Tuning a nanobody against a bacterial CdiA-CT RNase A domain

The target is a CdiA-CT RNase A domain-containing protein from Amycolatopsis: MNRDDGRSRSDRPDRERVAKLRADERAYGGHTFQRHVDIGPAGTRERALRILAAHDGAGCHRAGDATRWTSEHALARAVGGVERSPEYRKRLASAEDAIRRGEPPQTVRPVVRVRLADVLGPAWRSGVAGHRADATRVQPTRFGAGAQVVAVYRARPGGGWVLHTCYPVPRAGNP

The starting binder is a nanobody: EVQLVESGGGLVQAGGSLRLSCVASGISISDDSMAWYRQPPGNERDWVATIEGEDTYYADSVKGRFTVSRDNAKNTLYLQMNSLEPEDTATYYCWDKMNHIWGQGTLVTVSS

Predicted complex (target, then binder):
């Protein structure tokens, strides 16, 4: 099956992954597409303005950024890379152990962090964008060399895991 | 550096009370999902309690006797343990579920 619209053969698995992720978000909820894919530069700026205006009791805005994937291809590659990573296996094993130890599944949300360069390759900056809310202003997000994908999962009814949200962050570390 | 340090364990007689503290440094735990686990001697770790935002959850064996809380100004998680029983004897650990960081534990021994 060759290109029918000029896109490369490597895009087909990405489109299939995106379709599955969209179906999961519709069925189980989540915020990947609504907040980080189906949003453009004006949208991330608007979200950053709301972060600047809001008094968030969390105190943790993950470096104060509203970020997005610049394409469904970038999201698909990032999620695929996360799910092939040792970090994914470790975090899901720990989450499953917590459930076995009695923790209610609704409180168990494994968080997987992987470098954007590792999931998107050397040109990773073209796959991500966003706006940063500082104390007094909003400006485009600057993604540093330690930028990561953050993927948050939640337990699916009946077992297994579904993606709750997945977004780029401009630097590594704890908020 | 990031760490969680538990304290407040010790020897207590059945029916007594203890309050455990878990002080976080290098991170804020204000809105993290945090948990207490315990490891009885010779056994695996078991979940005790979780706090997420203002919501609290408890294992059936401790419900009504234990209360998890936090003080955001002190960046500290607490476990108030009342009506202690010998079966509560364990090393108690706090866990930051968002950052996957465990404390080193504090030993609680409940004698009859």
């Amino acid at each position: 099956m060759n290109r029918d619209d000029g896109r490369s053969r490597s895009d087909r698995p990405d489109r299939e992954r995106v379709a599955k992720l969209r179906a999961d978000e519709r069925a189980y909820g989540g915020h990947t597409f609504q907040r980080h894919v189906d949003i453009g530069p004006a949208g991330t700026r608007e979200r950053a303005l709301r972060i600047l205006a809001a008094h968030d009791g969390a105190g943790c805005h993950r470096a104060g950024d509203a970020t997005r994937w610049t394409s469904e291809h970038a999201l698909a590659r990032a999620v695929g890379g996360v799910e092939r990573s040792p970090e994914y296996r470790k975090r899901l094993a720990s989450a499953e152990d917590a459930i076995r130890r009695g923790e209610p599944p609704q409180t168990v949300r494994p968080v997987v962090r992987v470098r954007l360069a590792d999931v998107l390759g050397p040109a990773w900056r073209s796959g991500v964008a966003g706006h940063r809310a500082d104390a007094t202003r909003v400006q485009p997000t600057r993604f540093g060399a330690g930028a990561q994908v953050v993927a948050v999962y939640r337990a699916r009814p009946g077992g297994g895991w579904v993606l709750h949200t997945c977004y780029p962050v401009p630097r590594a570390g704890n908020p | 550096e990031v760490q969680l340090v538990e304290s407040g364990g010790g020897l207590v007689q059945a029916g007594g009370s203890l309050r455990l503290s878990c002080v976080a440094s290098g991170i804020s735990i204000s809105d993290d999902s945090m948990a207490w686990y315990r490891q009885p001697p010779g056994n695996e770790r078991d979940w005790v309690a979780t706090i997420e935002g203002e919501d609290t959850y408890y294992a059936d064996s401790v419900k009504g006797r234990f209360t998890v809380s936090r003080d955001n100004a002190k960046n500290t998680l607490y476990l108030q343990m009342n009506s202690l029983e010998p079966e509560d004897t364990a090393t108690y650990y706090c866990w930051d579920k968002m950052n996957h960081i465990w404390g080193q534990g504090t030993l609680v021994t409940v004698s009859s």

The site centres on a stretch of the target running from R101 to R113, with R91 on a nearby helix. The nanobody's framework meets target R101 through P104, its CDR2 loop reaches T107 and R109, and its CDR3 loop extends toward V111 and R91. Residues are numbered sequentially along each chain, not by an antibody scheme.

Every structure and binding change here is computed, and none has been confirmed by measurement. Each step mutates the best design so far, called the reference.

The first step combines I27E and K97G, and the resulting sequence is predicted to bind far more loosely. Binder I27 has no steady contact, whereas K97 forms a salt bridge with target E103 and a hydrogen bond to the backbone of T107. Glycine has no side chain to do this, a likely cause, but the variant cannot be placed reliably and neither mutation is tested alone. Both are dropped.

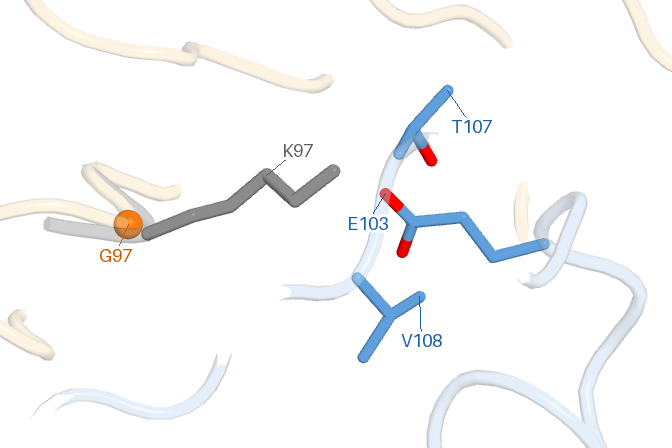
K97G laid onto the reference pose near target E103 and T107, with the old side chain gray, the new residue orange and target residues blue. The close-ups each come from a single predicted structure, whose polar contacts are dashed; the text follows the consensus of the predictions, so the two can differ.

With S33N included, the binder is expected to outbind the reference by a wide margin. In CDR1, serine only grazes target T107, while asparagine hydrogen bonds to its backbone. The longer amide side chain seems to span a gap that serine cannot. Although binder R45 loses its backbone hydrogen bond to target R101, this design becomes the reference.

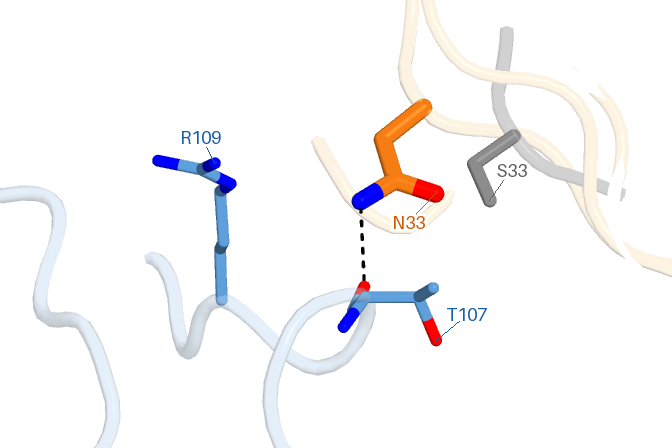
S33N beside target T107 and R109.

Under the paired mutations I27L and H100R, the modelled interaction is disfavoured. Binder L27 merely brushes target C60 and R62. In CDR3, H100 hydrogen bonds to target R91 and the backbone of V111. Arginine trades those bonds for one to the backbone of P175, and the pose shifts. It also puts a positive charge beside R91, so repulsion may contribute. Neither mutation is kept.

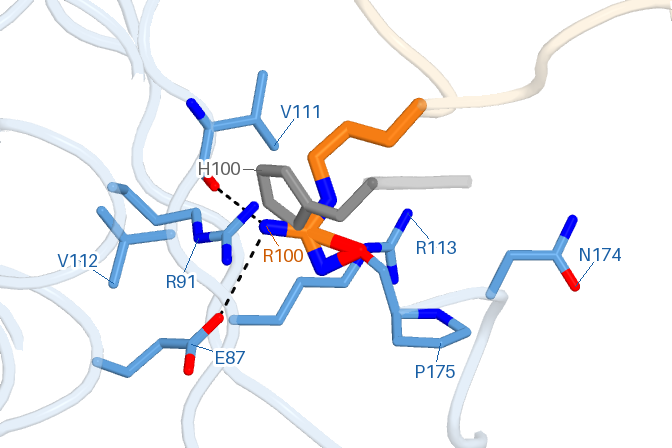
H100R among target R91, V111, R113 and P175.

As for D32E, the prediction is much looser binding. This CDR1 mutation keeps the charge and adds a methylene group. Neither side chain touches the target consistently, so the contacts do not explain the result. D32 stays.

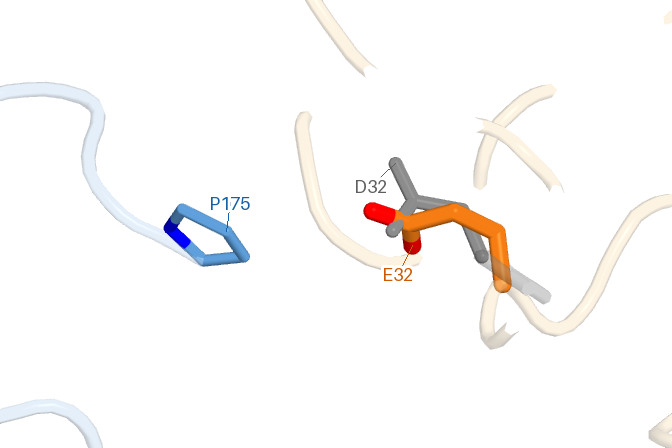
D32E with target P175.

The sequence containing M98L is predicted to bind more loosely. Methionine, in CDR3, rests against target V111 while its backbone hydrogen bonds to R113. Leucine keeps the packing but loses the bond, perhaps because its shorter, branched shape seats the loop differently. The reference stands.

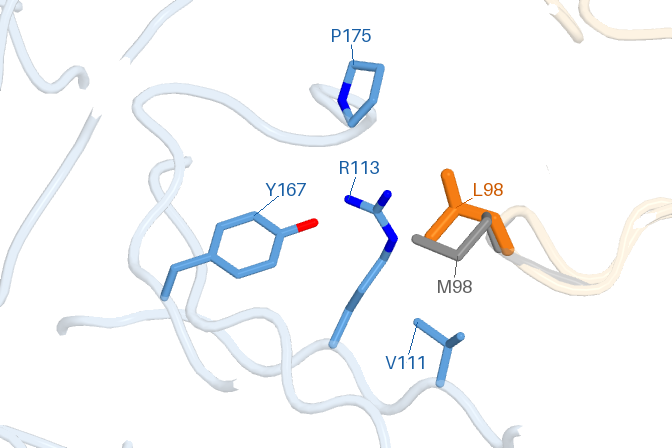
M98L near target V111, R113 and P175.

Carrying M98W, the binder is expected to outbind the reference. Tryptophan preserves methionine's contacts with target V111 and R113 and also reaches V150, V152 and P175. Its broad ring probably covers this nonpolar patch more fully than methionine or leucine can. W98 is carried forward with N33.

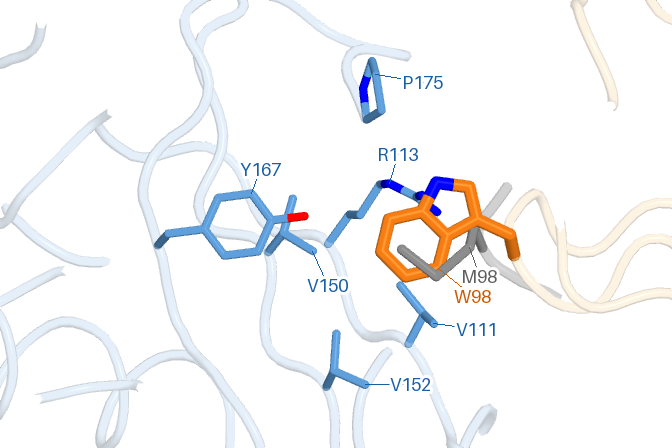
M98W with target V111, R113, V150, V152 and P175.

In the variant with E52V and G53D, the computed interaction is favoured. Before, binder E52 forms the salt bridge with target R109. Afterward, its CDR2 neighbour D53 takes over that job, and V52 sits against target T107. The pair appears to add packing without giving up the charge pairing, though neither mutation can be credited separately. Both join the reference.

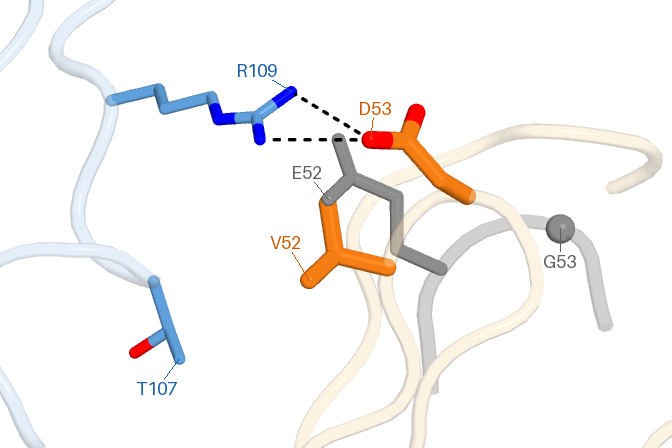
E52V and G53D beside target T107 and R109.

For V52Q together with Y57N, predicted binding is far looser. Both original CDR2 residues lean on target T107, and swapping them for polar amides plausibly strips away that cover. No dependable pose emerges, so the new contacts are unknown. V52 and Y57 remain.

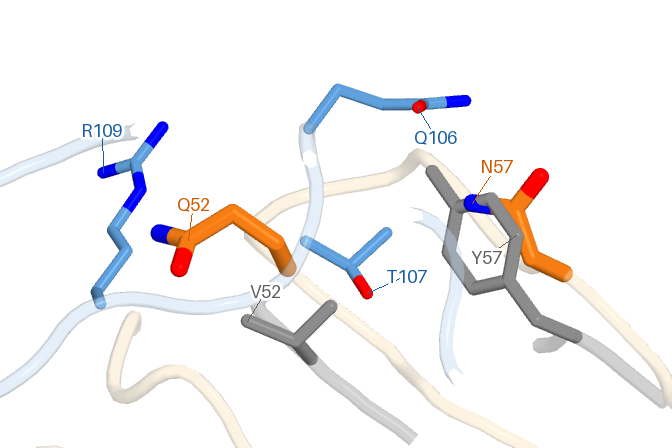
V52Q and Y57N near target Q106, T107 and R109.

The sequence containing D32H and H100E is modelled as binding much more loosely. Binder position 32 still has no steady contact. E100 gains a salt bridge with target R91 but lacks histidine's contacts with V111. Elsewhere, binder N33 and W47 lose their hydrogen bonds to the target backbone. An attractive charge pair apparently cannot offset these losses, though either mutation could be responsible, and both are discarded.

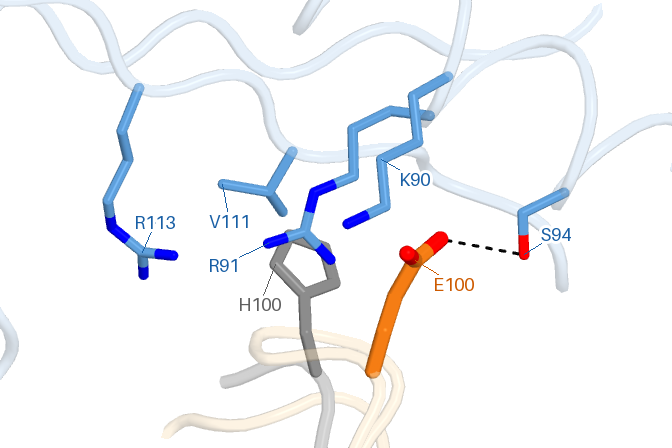
H100E among target K90, R91, S94 and V111.

With D31Y and T50K in place, the binder is expected to fall far short of the reference. Binder D31 has no regular partner, but T50, in CDR2, hydrogen bonds to target E103 and nestles against T107. Lysine might look like a match for E103, yet it may be too long for this spot. With two mutations and no trustworthy pose, that is a guess. Neither is kept.

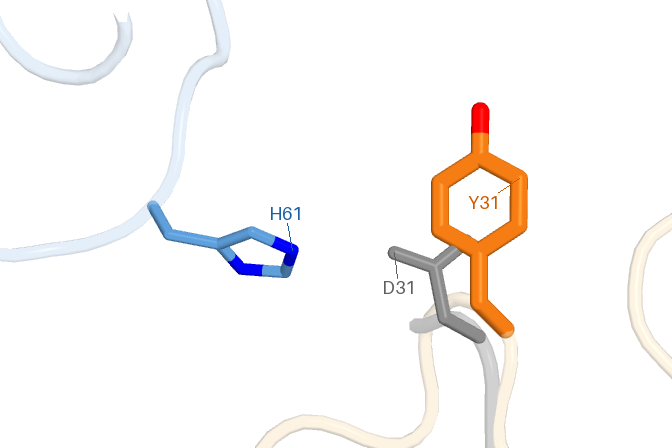
D31Y laid onto the reference pose near target H61.

Under T50H alone, the predicted interaction is strongly disfavoured. Threonine's contacts with target E103 and T107 give way to a complex that cannot be modelled with confidence. Taken with the lysine variant, this suggests the position has little room beyond a small polar side chain. T50 stays.

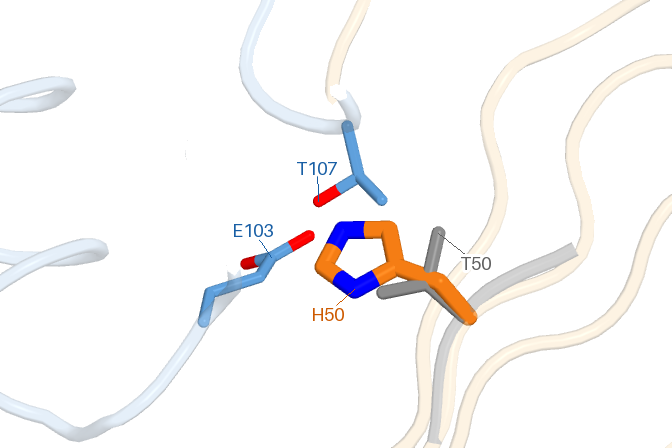
T50H laid onto the reference pose beside target E103 and T107.

Turning to A35V, computed binding is far weaker. Alanine and valine alike only skim target E103, but other contacts suffer: binder T50 loses its hydrogen bond to E103, while binder E44 loses its packing and W47 its backbone bond with target R101. The extra bulk may nudge the surfaces apart. The reference keeps alanine.

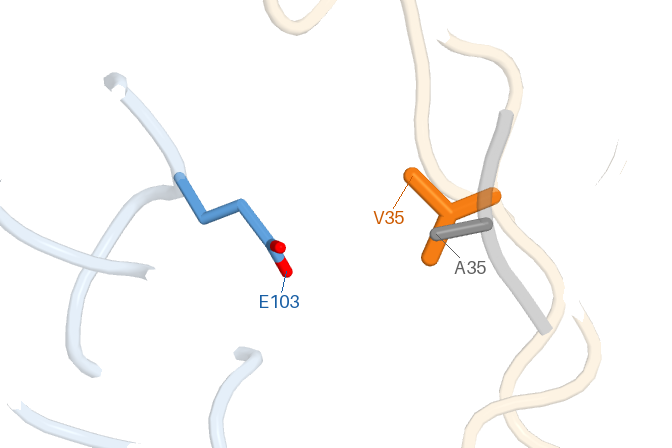
A35V next to target E103.

The sequence containing S30A is predicted to bind about as tightly as the reference. Serine, in CDR1, lightly touches target H61, and alanine makes a backbone hydrogen bond to target R62. That bond brings no clear benefit, so S30 is retained.

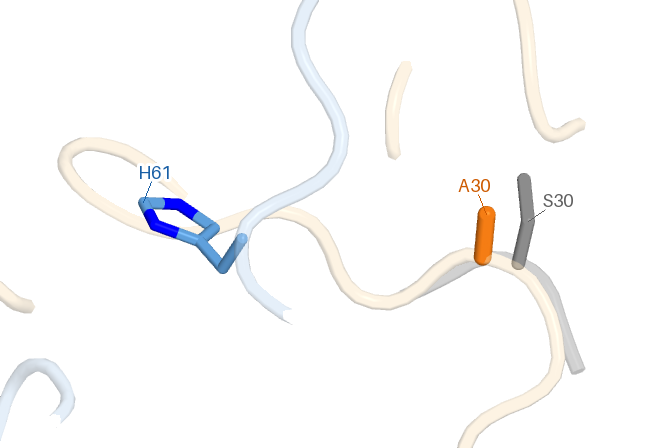
S30A with target H61.

When N33T is included, the binder is expected to underperform the reference badly. The hydrogen bond to the backbone of target T107 fades to a glancing touch, and the pose shifts. New contacts appear, including one from binder N99 to target R113, but binder Y37, E44 and W47 lose contacts with target R101. Like serine, threonine seems too short here. N33 stays.

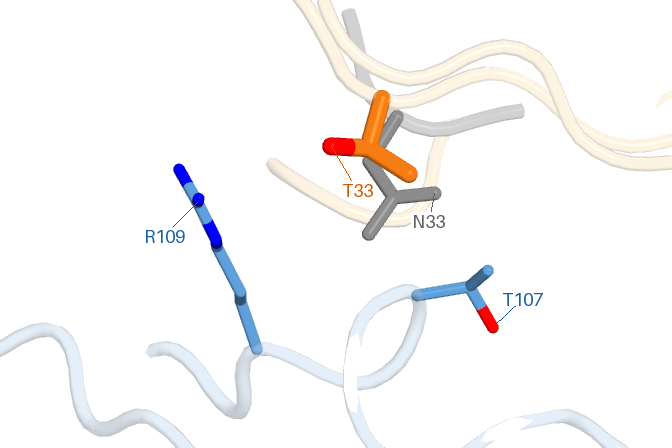
N33T beside target T107 and R109.

Under the D53Y variant, the modelled interaction is heavily disfavoured. Tyrosine cannot replace aspartate's salt bridge with target R109, and binder position 52 no longer offers an acid either. Lost charge or added bulk could be the cause, but the pose is too uncertain to tell. The mutation is dropped.

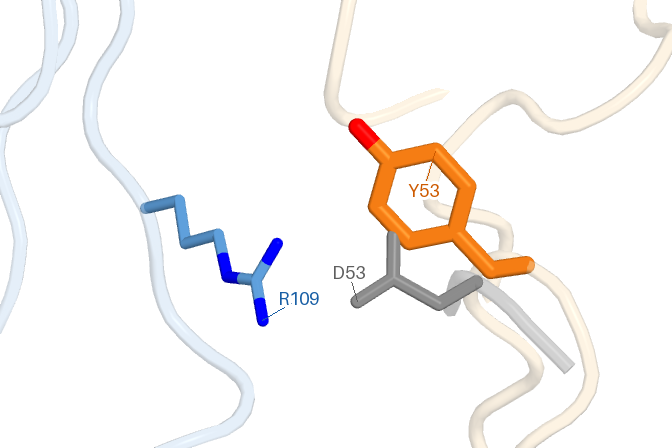
D53Y laid onto the reference pose near target R109.

The best design carries S33N, E52V, G53D and M98W, and has a confidently modelled interface. It is predicted to bind far better than the start: EVQLVESGGGLVQAGGSLRLSCVASGISISDDNMAWYRQPPGNERDWVATIVDEDTYYADSVKGRFTVSRDNAKNTLYLQMNSLEPEDTATYYCWDKWNHIWGQGTLVTVSS

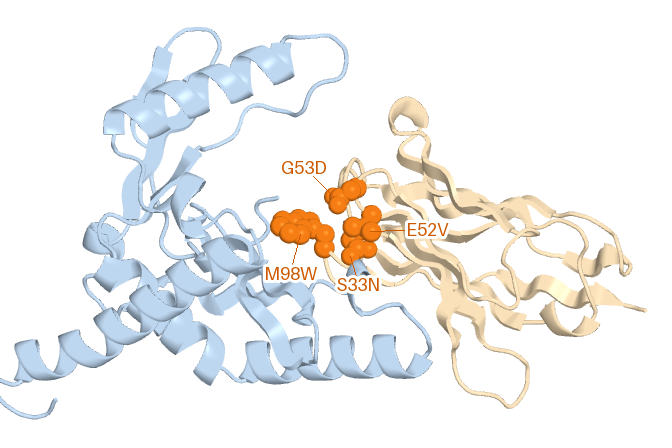
The final complex, with the target pale blue, the binder pale orange and side chains that differ from the start as orange spheres.

Against this target, the predictions favour a binder that closely surrounds T107: asparagine at 33 to reach its backbone, with T50, V52 and Y57 packed around it. They favour an acid in CDR2 facing target R109, a large aromatic at 98 for the patch around target V111, and histidine at 100 between target R91 and V111. Binder Y37, T50 and K97 supply polar partners for target E103, while binder E44 and W47 hold target R101.

The predictions argue against extra bulk at binder positions 35 and 50, short hydroxyl side chains at 33, leucine at 98, tyrosine at 53 and, for unclear reasons, replacing D32. Less certainly, since these mutations come in pairs, they also discourage removing K97, putting amides at 52 and 57, or placing either charge at 100.